The starting design is a 64-residue minibinder against coenzyme PQQ synthesis protein D (PqqD) from Streptococcaceae.

Target sequence: MKNHFTIKGKRDFVVDKIDDEFIGYDRLDLEYYSFDDIGAEILYCISKNFSLDKIIEVIQEEYDVTYDDCKKAIVHFLEETPILHIIYANLIKSDIYLYLKPFREAL

Starting design: GPSRRSSSSAEFLEHQFGPDRAARRRPIDLAAFSGEQRAEYDRLAGSDRPDDQQAIAAFLKSLQ

Computed backbone of the complex, before any changes:
Amino acid sequence: MKNHFTIKGKRDFVVDKIDDEFIGYDRLDLEYYSFDDIGAEILYCISKNFSLDKIIEVIQEEYDVTYDDCKKAIVHFLEETPILHIIYANLIKSDIYLYLKPFREAL
Amino acid sequence: GPSRRSSSSAEFLEHQFGPDRAARRRPIDLAAFSGEQRAEYDRLAGSDRPDDQQAIAAFLKSLQ
Repeated sequence: MKNHFTIKGKRDFVVDKIDDEFIGYDRLDLEYYSFDDIGAEILYCISKNFSLDKIIEVIQEEYDVTYDDCKKAIVHFLEETPILHIIYANLIKSDIYLYLKPFREAL
Repeated sequence: GPSRRSSSSAEFLEHQFGPDRAARRRPIDLAAFSGEQRAEYDRLAGSDRPDDQQAIAAFLKSLQ
């Protein structure tokens, strides 16, 4: 994973690792965000337009976690992230949004 | 082989995304900037250069 990446969209969201912390910056809301390594890796995969299964694969290469546990953790991160509104179009493009509320519960 | 960590999603999630490790939202309080800080922020935020996009993250972290 790179220490600098951009999630392309209606407005770009730039992430940089500074020291031991990933910093995301959003000019329009006048806010910035810090992420841990796992959160940043999920965001990096989203910047590459990976499907949910591909993101799970990437994380399973680094962590001893089951497919189901990994899937639940990714979904939880995306549902709770303060930047969901910024990246939602990317999740539609990758079909990941179907695994989030409310669509997850409609299945 | 023995598991290295948690065997459940709740344990994995709490370990990796606990309250102190979750994404943290931080406001950019322009009124608190010194004149020099404000000038540097305005230059970086107004730039479309990739190096300045990286530099703004370092600038913001230095305010913590």

The binder's first helix lays F12, L13, Q16 and F17 across a largely helical target patch around I38, V65 and A73. A short binder strand, R24 to R26, pairs through its backbone with target Y32 and S34. The second helix reaches target Y25 and R27, and the third lies over the target's sheet at I18, I23, Y25 and Y32.

All structures and binding effects here are computed, not measured. Each mutant is made from the parent, the best design so far, and its mutations are kept only if it becomes the new parent.

## I56M

Binder I56, in the third helix, rests against target Y25. If we introduce I56M, we see tighter predicted binding, and the mutant becomes the parent. Methionine keeps the Y25 contact while binder I28 and Y41 lose theirs, and binder D48 gains a salt bridge to target R27. The flexible side chain may let the helices settle differently.

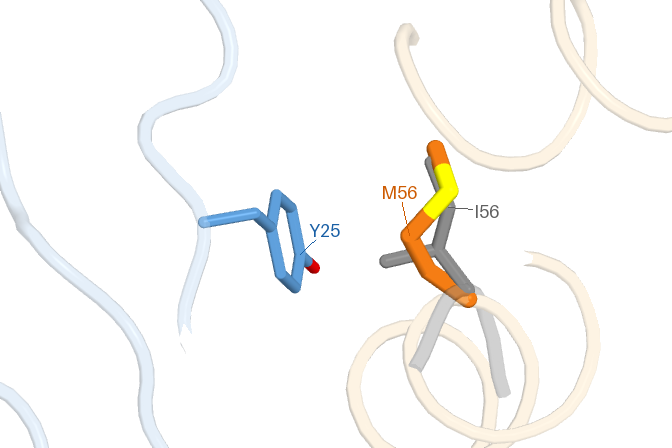
I56M beside target Y25, with the old side chain gray, the new one orange and target residues blue. The close-ups each come from a single predicted structure, whose polar contacts are dashed; some don't hold up in repeat predictions, and the text doesn't count them.

## A57F

Binder A57 faces target D16, I18 and I23 from the third helix. Benchmarked against the parent, A57F ranks far lower for predicted binding. The ring also reaches target V14 and Y25, but binder D48 loses its salt bridge and Q53 its contacts with target H4 and V14. The bulk probably wedges the helix out of a close fit.

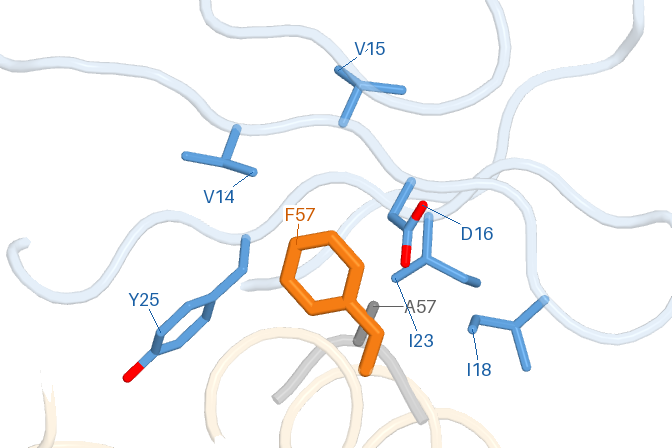
A57F among target V14, V15, D16, I18, I23 and Y25.

## R26Y

On the binder strand, R26 pairs with target Y32 and forms a salt bridge with target E21. Carrying R26Y, the binder is predicted to improve on the parent, and replaces it. Tyrosine gives up the salt bridge but retains the backbone hydrogen bond and packing with Y32, which binder Q64 now also leans against. An aromatic neighbour may suit that ring, and tyrosine generally favors strands.

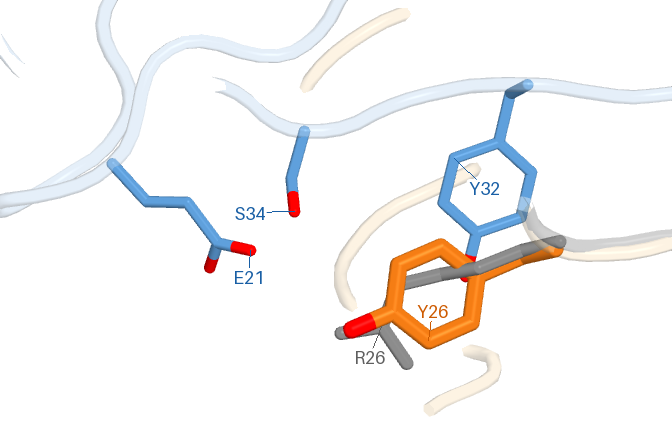
R26Y with target E21, Y32 and S34.

## Q64K

The binder's last residue, Q64, hydrogen-bonds to target E21 and touches target Y32. If we introduce Q64K, predicted binding holds steady. Lysine stays against Y32 and turns the hydrogen bond into a salt bridge, which is probably worth little at a mobile chain end where water competes.

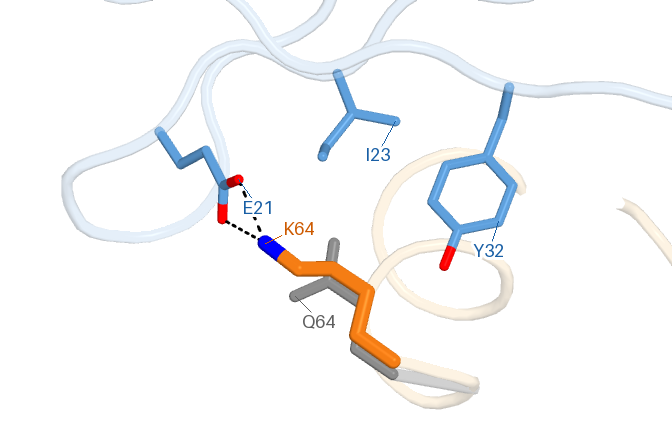
Q64K near target E21, I23 and Y32.

## S7Y

S7, in the binder's opening loop, only grazes target D64. Set against the parent, S7Y ranks about equally for predicted binding. Tyrosine meets target Y63 and makes a backbone hydrogen bond with D64. The contacts do not explain why this brings no benefit.

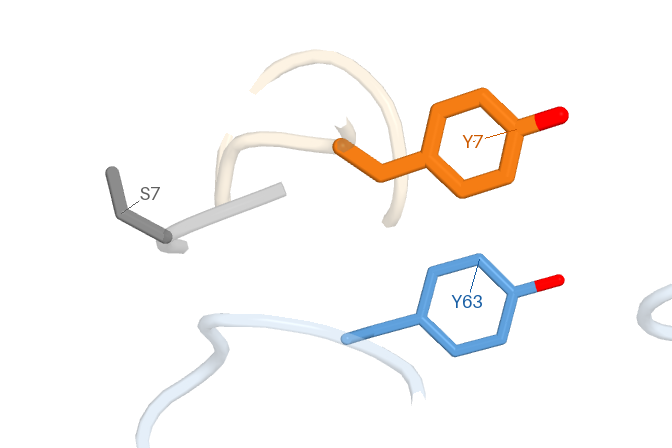
S7Y beside target Y63, with the old binder laid onto the new pose.

## S6F

Binder S6, in the same loop, makes marginal contact with target Y63 and D64. With S6F, the binder improves in modelled binding and becomes the parent. The ring settles against target I38 and Y63, and binder S9 gains hydrogen bonds to target T66. Covering this hydrophobic surface plausibly anchors the start of the first helix.

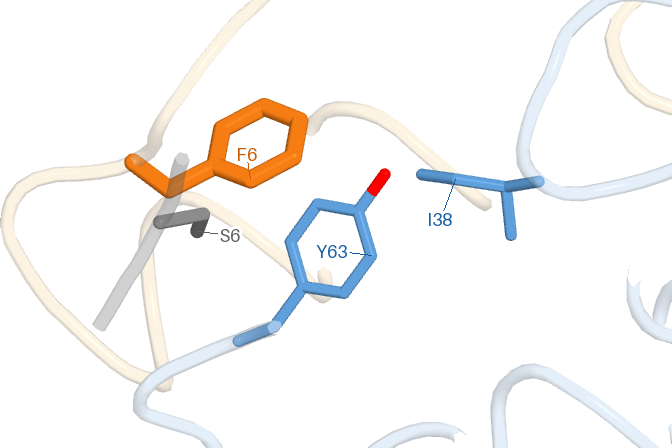
S6F with target I38 and Y63.

## F12I

Binder F12, in the first helix, sits among target I38, I59, Y63, V65 and A73. If we introduce F12I, we see looser predicted binding. Isoleucine reaches only V65 and A73, and binder F6 loses touch with target I38. The shorter, branched side chain seems unable to fill the ring's space.

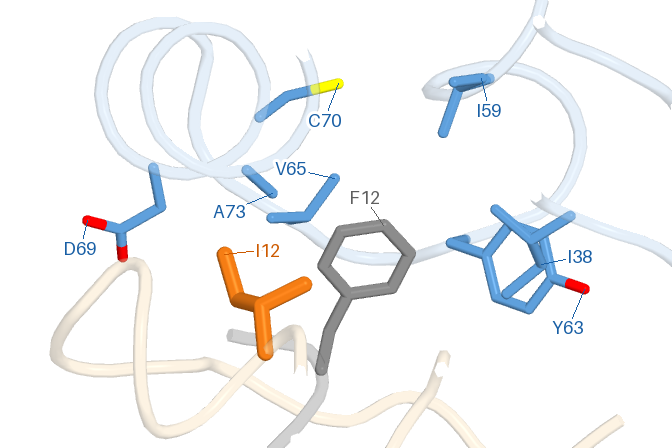
F12I amid target I38, I59, Y63, V65, D69, C70 and A73.

## F12V+L63I+Q64F

Binder F12 occupies that hydrophobic patch, while binder L63 brushes target Y32 and Q64 lies against it. Benchmarked against the parent, F12V+L63I+Q64F ranks far lower for computed binding. V12 touches only target V65, I63 has no lasting contact, and F64 stays on Y32. Binder S9 also loses its hydrogen bonds to target T66. Given F12I, an underfilled patch is the likeliest cause, though the three mutations are not separated.

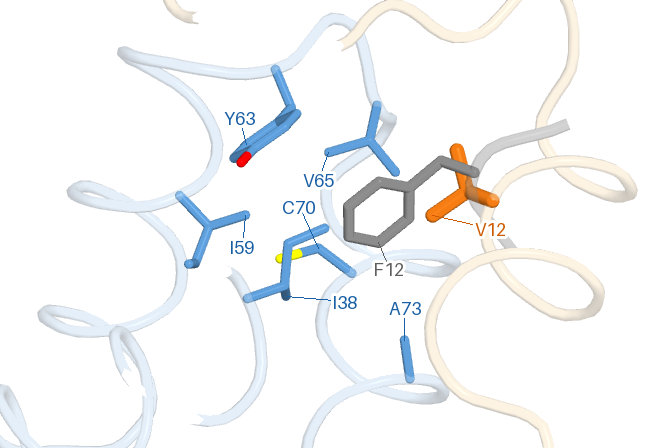
F12V amid target I38, I59, Y63, V65, C70 and A73.

## L63V

Binder L63 ends the third helix, just within reach of target Y32. Carrying L63V, the binder is essentially unchanged in predicted binding. Valine makes no stable target contact, suggesting that the leucine contributes little to the interface.

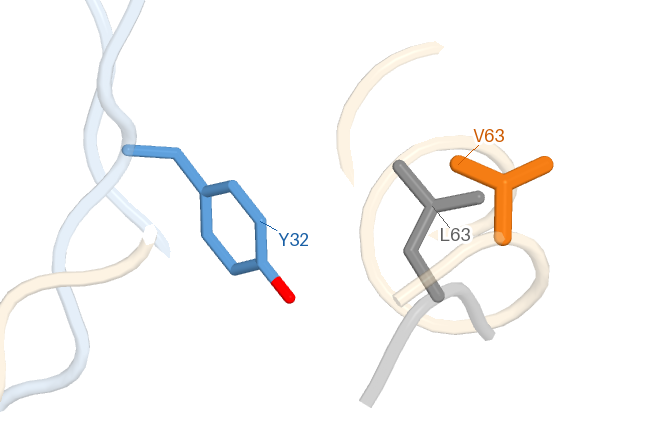
L63V near target Y32.

## R4F

Binder R4, in the opening loop, skims target Y63. If we introduce R4F, modelled binding stays level. Phenylalanine likewise hardly reaches Y63, so it presumably buries too little surface to matter.

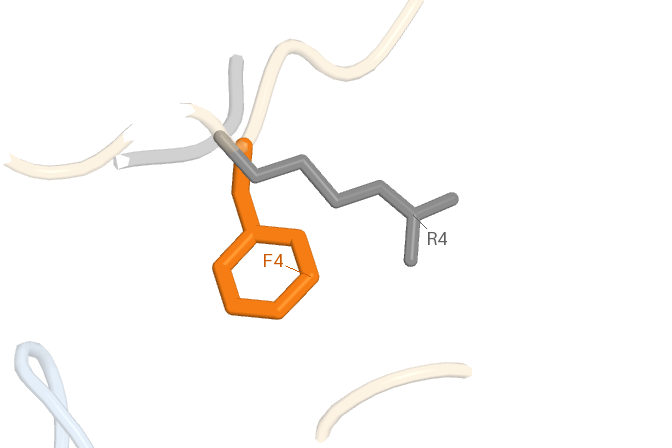
R4F, with no target residue close enough to be drawn.

## Q16E+F17Y+Y26F

In the first helix, binder Q16 touches target I38 and A73, and F17 touches target K72 and H76. Binder Y26 pairs with target Y32. Compared with the parent, Q16E+F17Y+Y26F ranks lower for predicted binding. All three keep those partners, but E16 puts a negative charge near target D36, and binder S9, L13 and A22 each lose a contact. Repulsion is a reasonable suspect, although either aromatic swap could contribute.

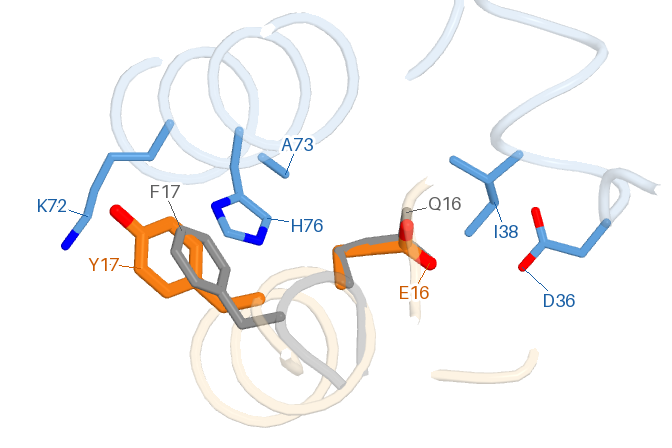
Q16E+F17Y with target D36, I38, K72, A73 and H76.

## S9A

Early in the first helix, binder S9 hydrogen-bonds to target D64, T66 and D69 and touches V65. Carrying S9A, the binder is impaired in predicted binding. Alanine holds none of these contacts reliably, not even the backbone bond to D64. The serine hydroxyl probably pins this end of the helix to the target loop.

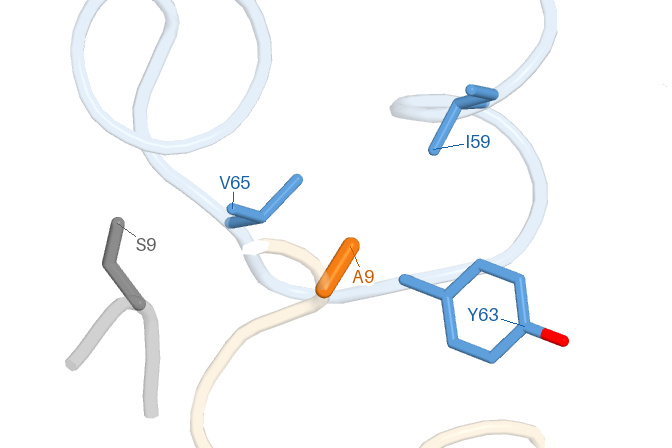
S9A near target I59, Y63 and V65, with the old binder laid onto the new pose.

## L13M+R25Q+I28P

Binder L13 touches target D69, K72 and A73. Binder R25 lies along target Y33 and forms a salt bridge with E31. Just past the strand, binder I28 contacts target L30 to Y32, with a backbone hydrogen bond to L30. If we introduce L13M+R25Q+I28P, predicted binding is far looser. The binder cannot be placed reliably, so its new contacts are unknown. Proline cannot donate a backbone hydrogen bond and glutamine cannot form a salt bridge, so the strand region may come loose, but no single mutation can be blamed.

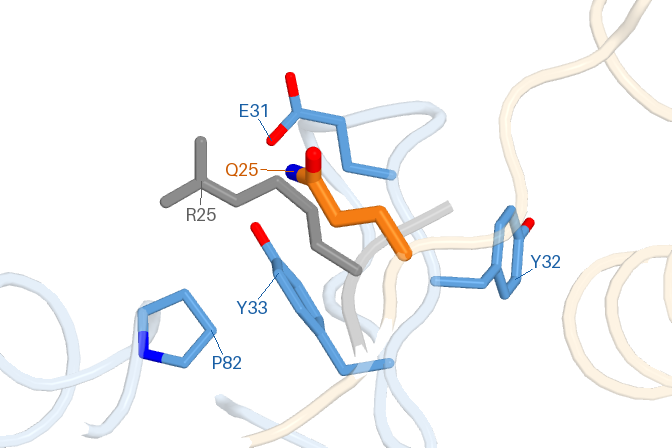
R25Q with target E31, Y32, Y33 and P82.

## L30F

The binder's loop residue L30 touches the target's own L30. Benchmarked against the parent, L30F ranks about the same for predicted binding. The ring keeps that partner and finds no other, so either hydrophobic side chain appears adequate.

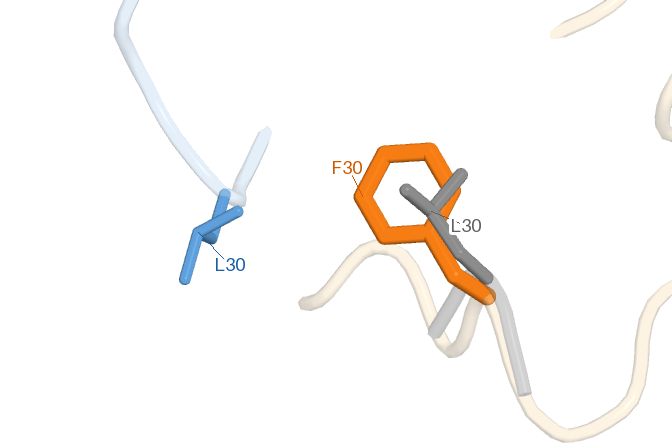
Binder mutation L30F beside target L30.

## R21H

Binder R21, in the loop before the strand, forms a salt bridge with target D36. With R21H, the binder roughly matches the parent in computed binding. Histidine finds no lasting partner, which suggests that the bridge adds little, perhaps because it is exposed to water.

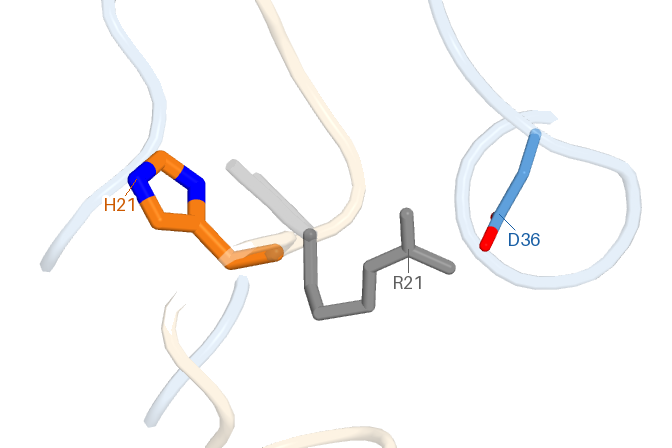
R21H near target D36.

## S3Y

Near the binder's N-terminus, S3 has only glancing contact with target D37. If we introduce S3Y, we see steady predicted binding. Tyrosine reaches target I38 and Y63, but binder F6 already touches both, so there may be little left to gain.

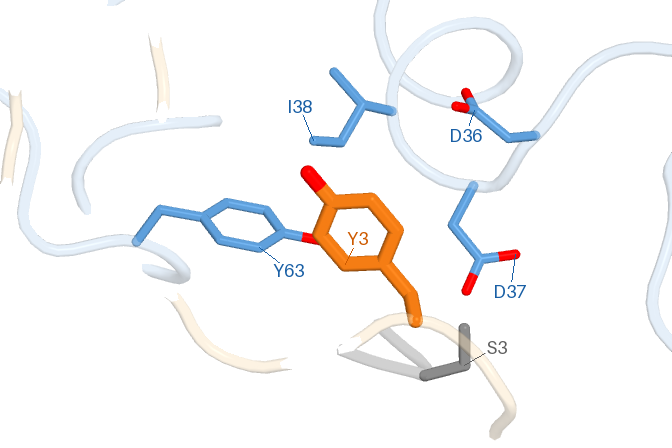
S3Y with target D36, D37, I38 and Y63.

## I28K+A45I+L63I

Binder I28 lies along target L30 to Y32, the backbone of A45 in the second helix hydrogen-bonds to target R27, and binder L63 grazes target Y32. Carrying I28K+A45I+L63I, the binder improves in predicted binding and becomes the parent. K28 keeps the backbone bond to target L30 and adds hydrogen bonds to the backbone of target D26 and D29. I45 fits against target Y25 and R27, while I63 has no regular partner. The gain probably comes from K28, I45 or both gripping this target loop, but neither is tested alone.

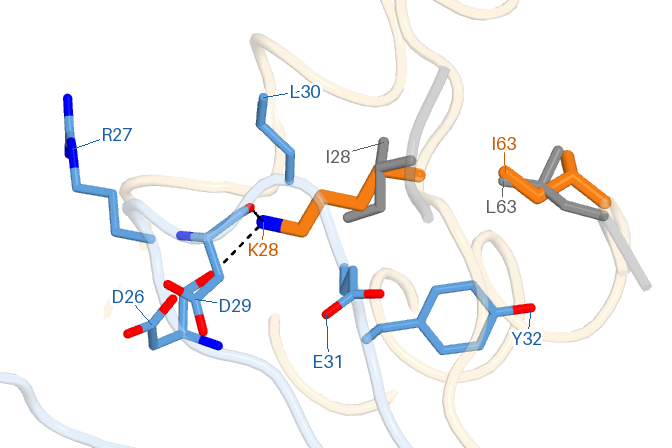
I28K+L63I with target D26, R27, D29, L30, E31 and Y32.

## Q16M

Binder Q16 meets target I38 and A73 from the first helix. Relative to the parent, the binder carrying Q16M is about unchanged in predicted binding. Methionine extends to target F77, while binder F17 loses contact with target K72, and these effects may cancel.

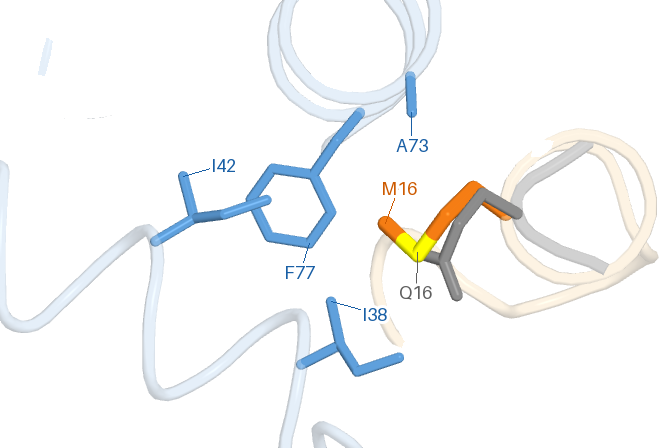
Q16M among target I38, I42, A73 and F77.

## What PqqD wants from a binder

The best design carries S6F+R26Y+I28K+A45I+I56M+L63I. It ranks far above the start for predicted binding, and its interface is modelled with confidence.

Final design: GPSRRFSSSAEFLEHQFGPDRAARRYPKDLAAFSGEQRAEYDRLIGSDRPDDQQAMAAFLKSIQ

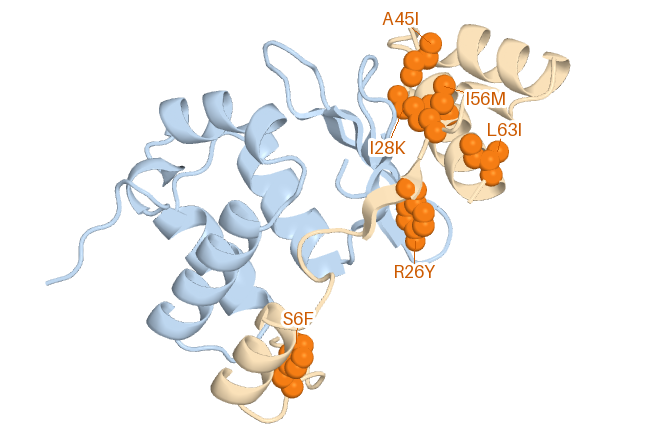
The whole final complex, with the target pale blue, the binder pale orange and side chains that differ from the start as orange spheres.

On the target's helical face, around I38, Y63 and V65, the predictions favor large aromatic side chains at binder positions 6 and 12, with serine at 9 to hydrogen-bond to target T66 and D69. Position 16 accepts uncharged glutamine or methionine.

Along the target's sheet, they favor intact backbone pairing, tyrosine at binder position 26, flexible methionine at 56 and small alanine at 57. Lysine at 28 and isoleucine at 45, which engage the neighbouring target loop, are supported only as part of a combination. Binder positions 3, 4, 7, 21, 30, 63 and 64 tolerate the single mutations tried, even where contacts or salt bridges come and go.

The predictions argue against bulk at binder position 57, a smaller branched residue at 12 and loss of the hydroxyl at 9. On the less direct evidence of combined mutations, they also disfavor a negative charge at 16 near target D36, proline at 28 and loss of the positive charge at 25.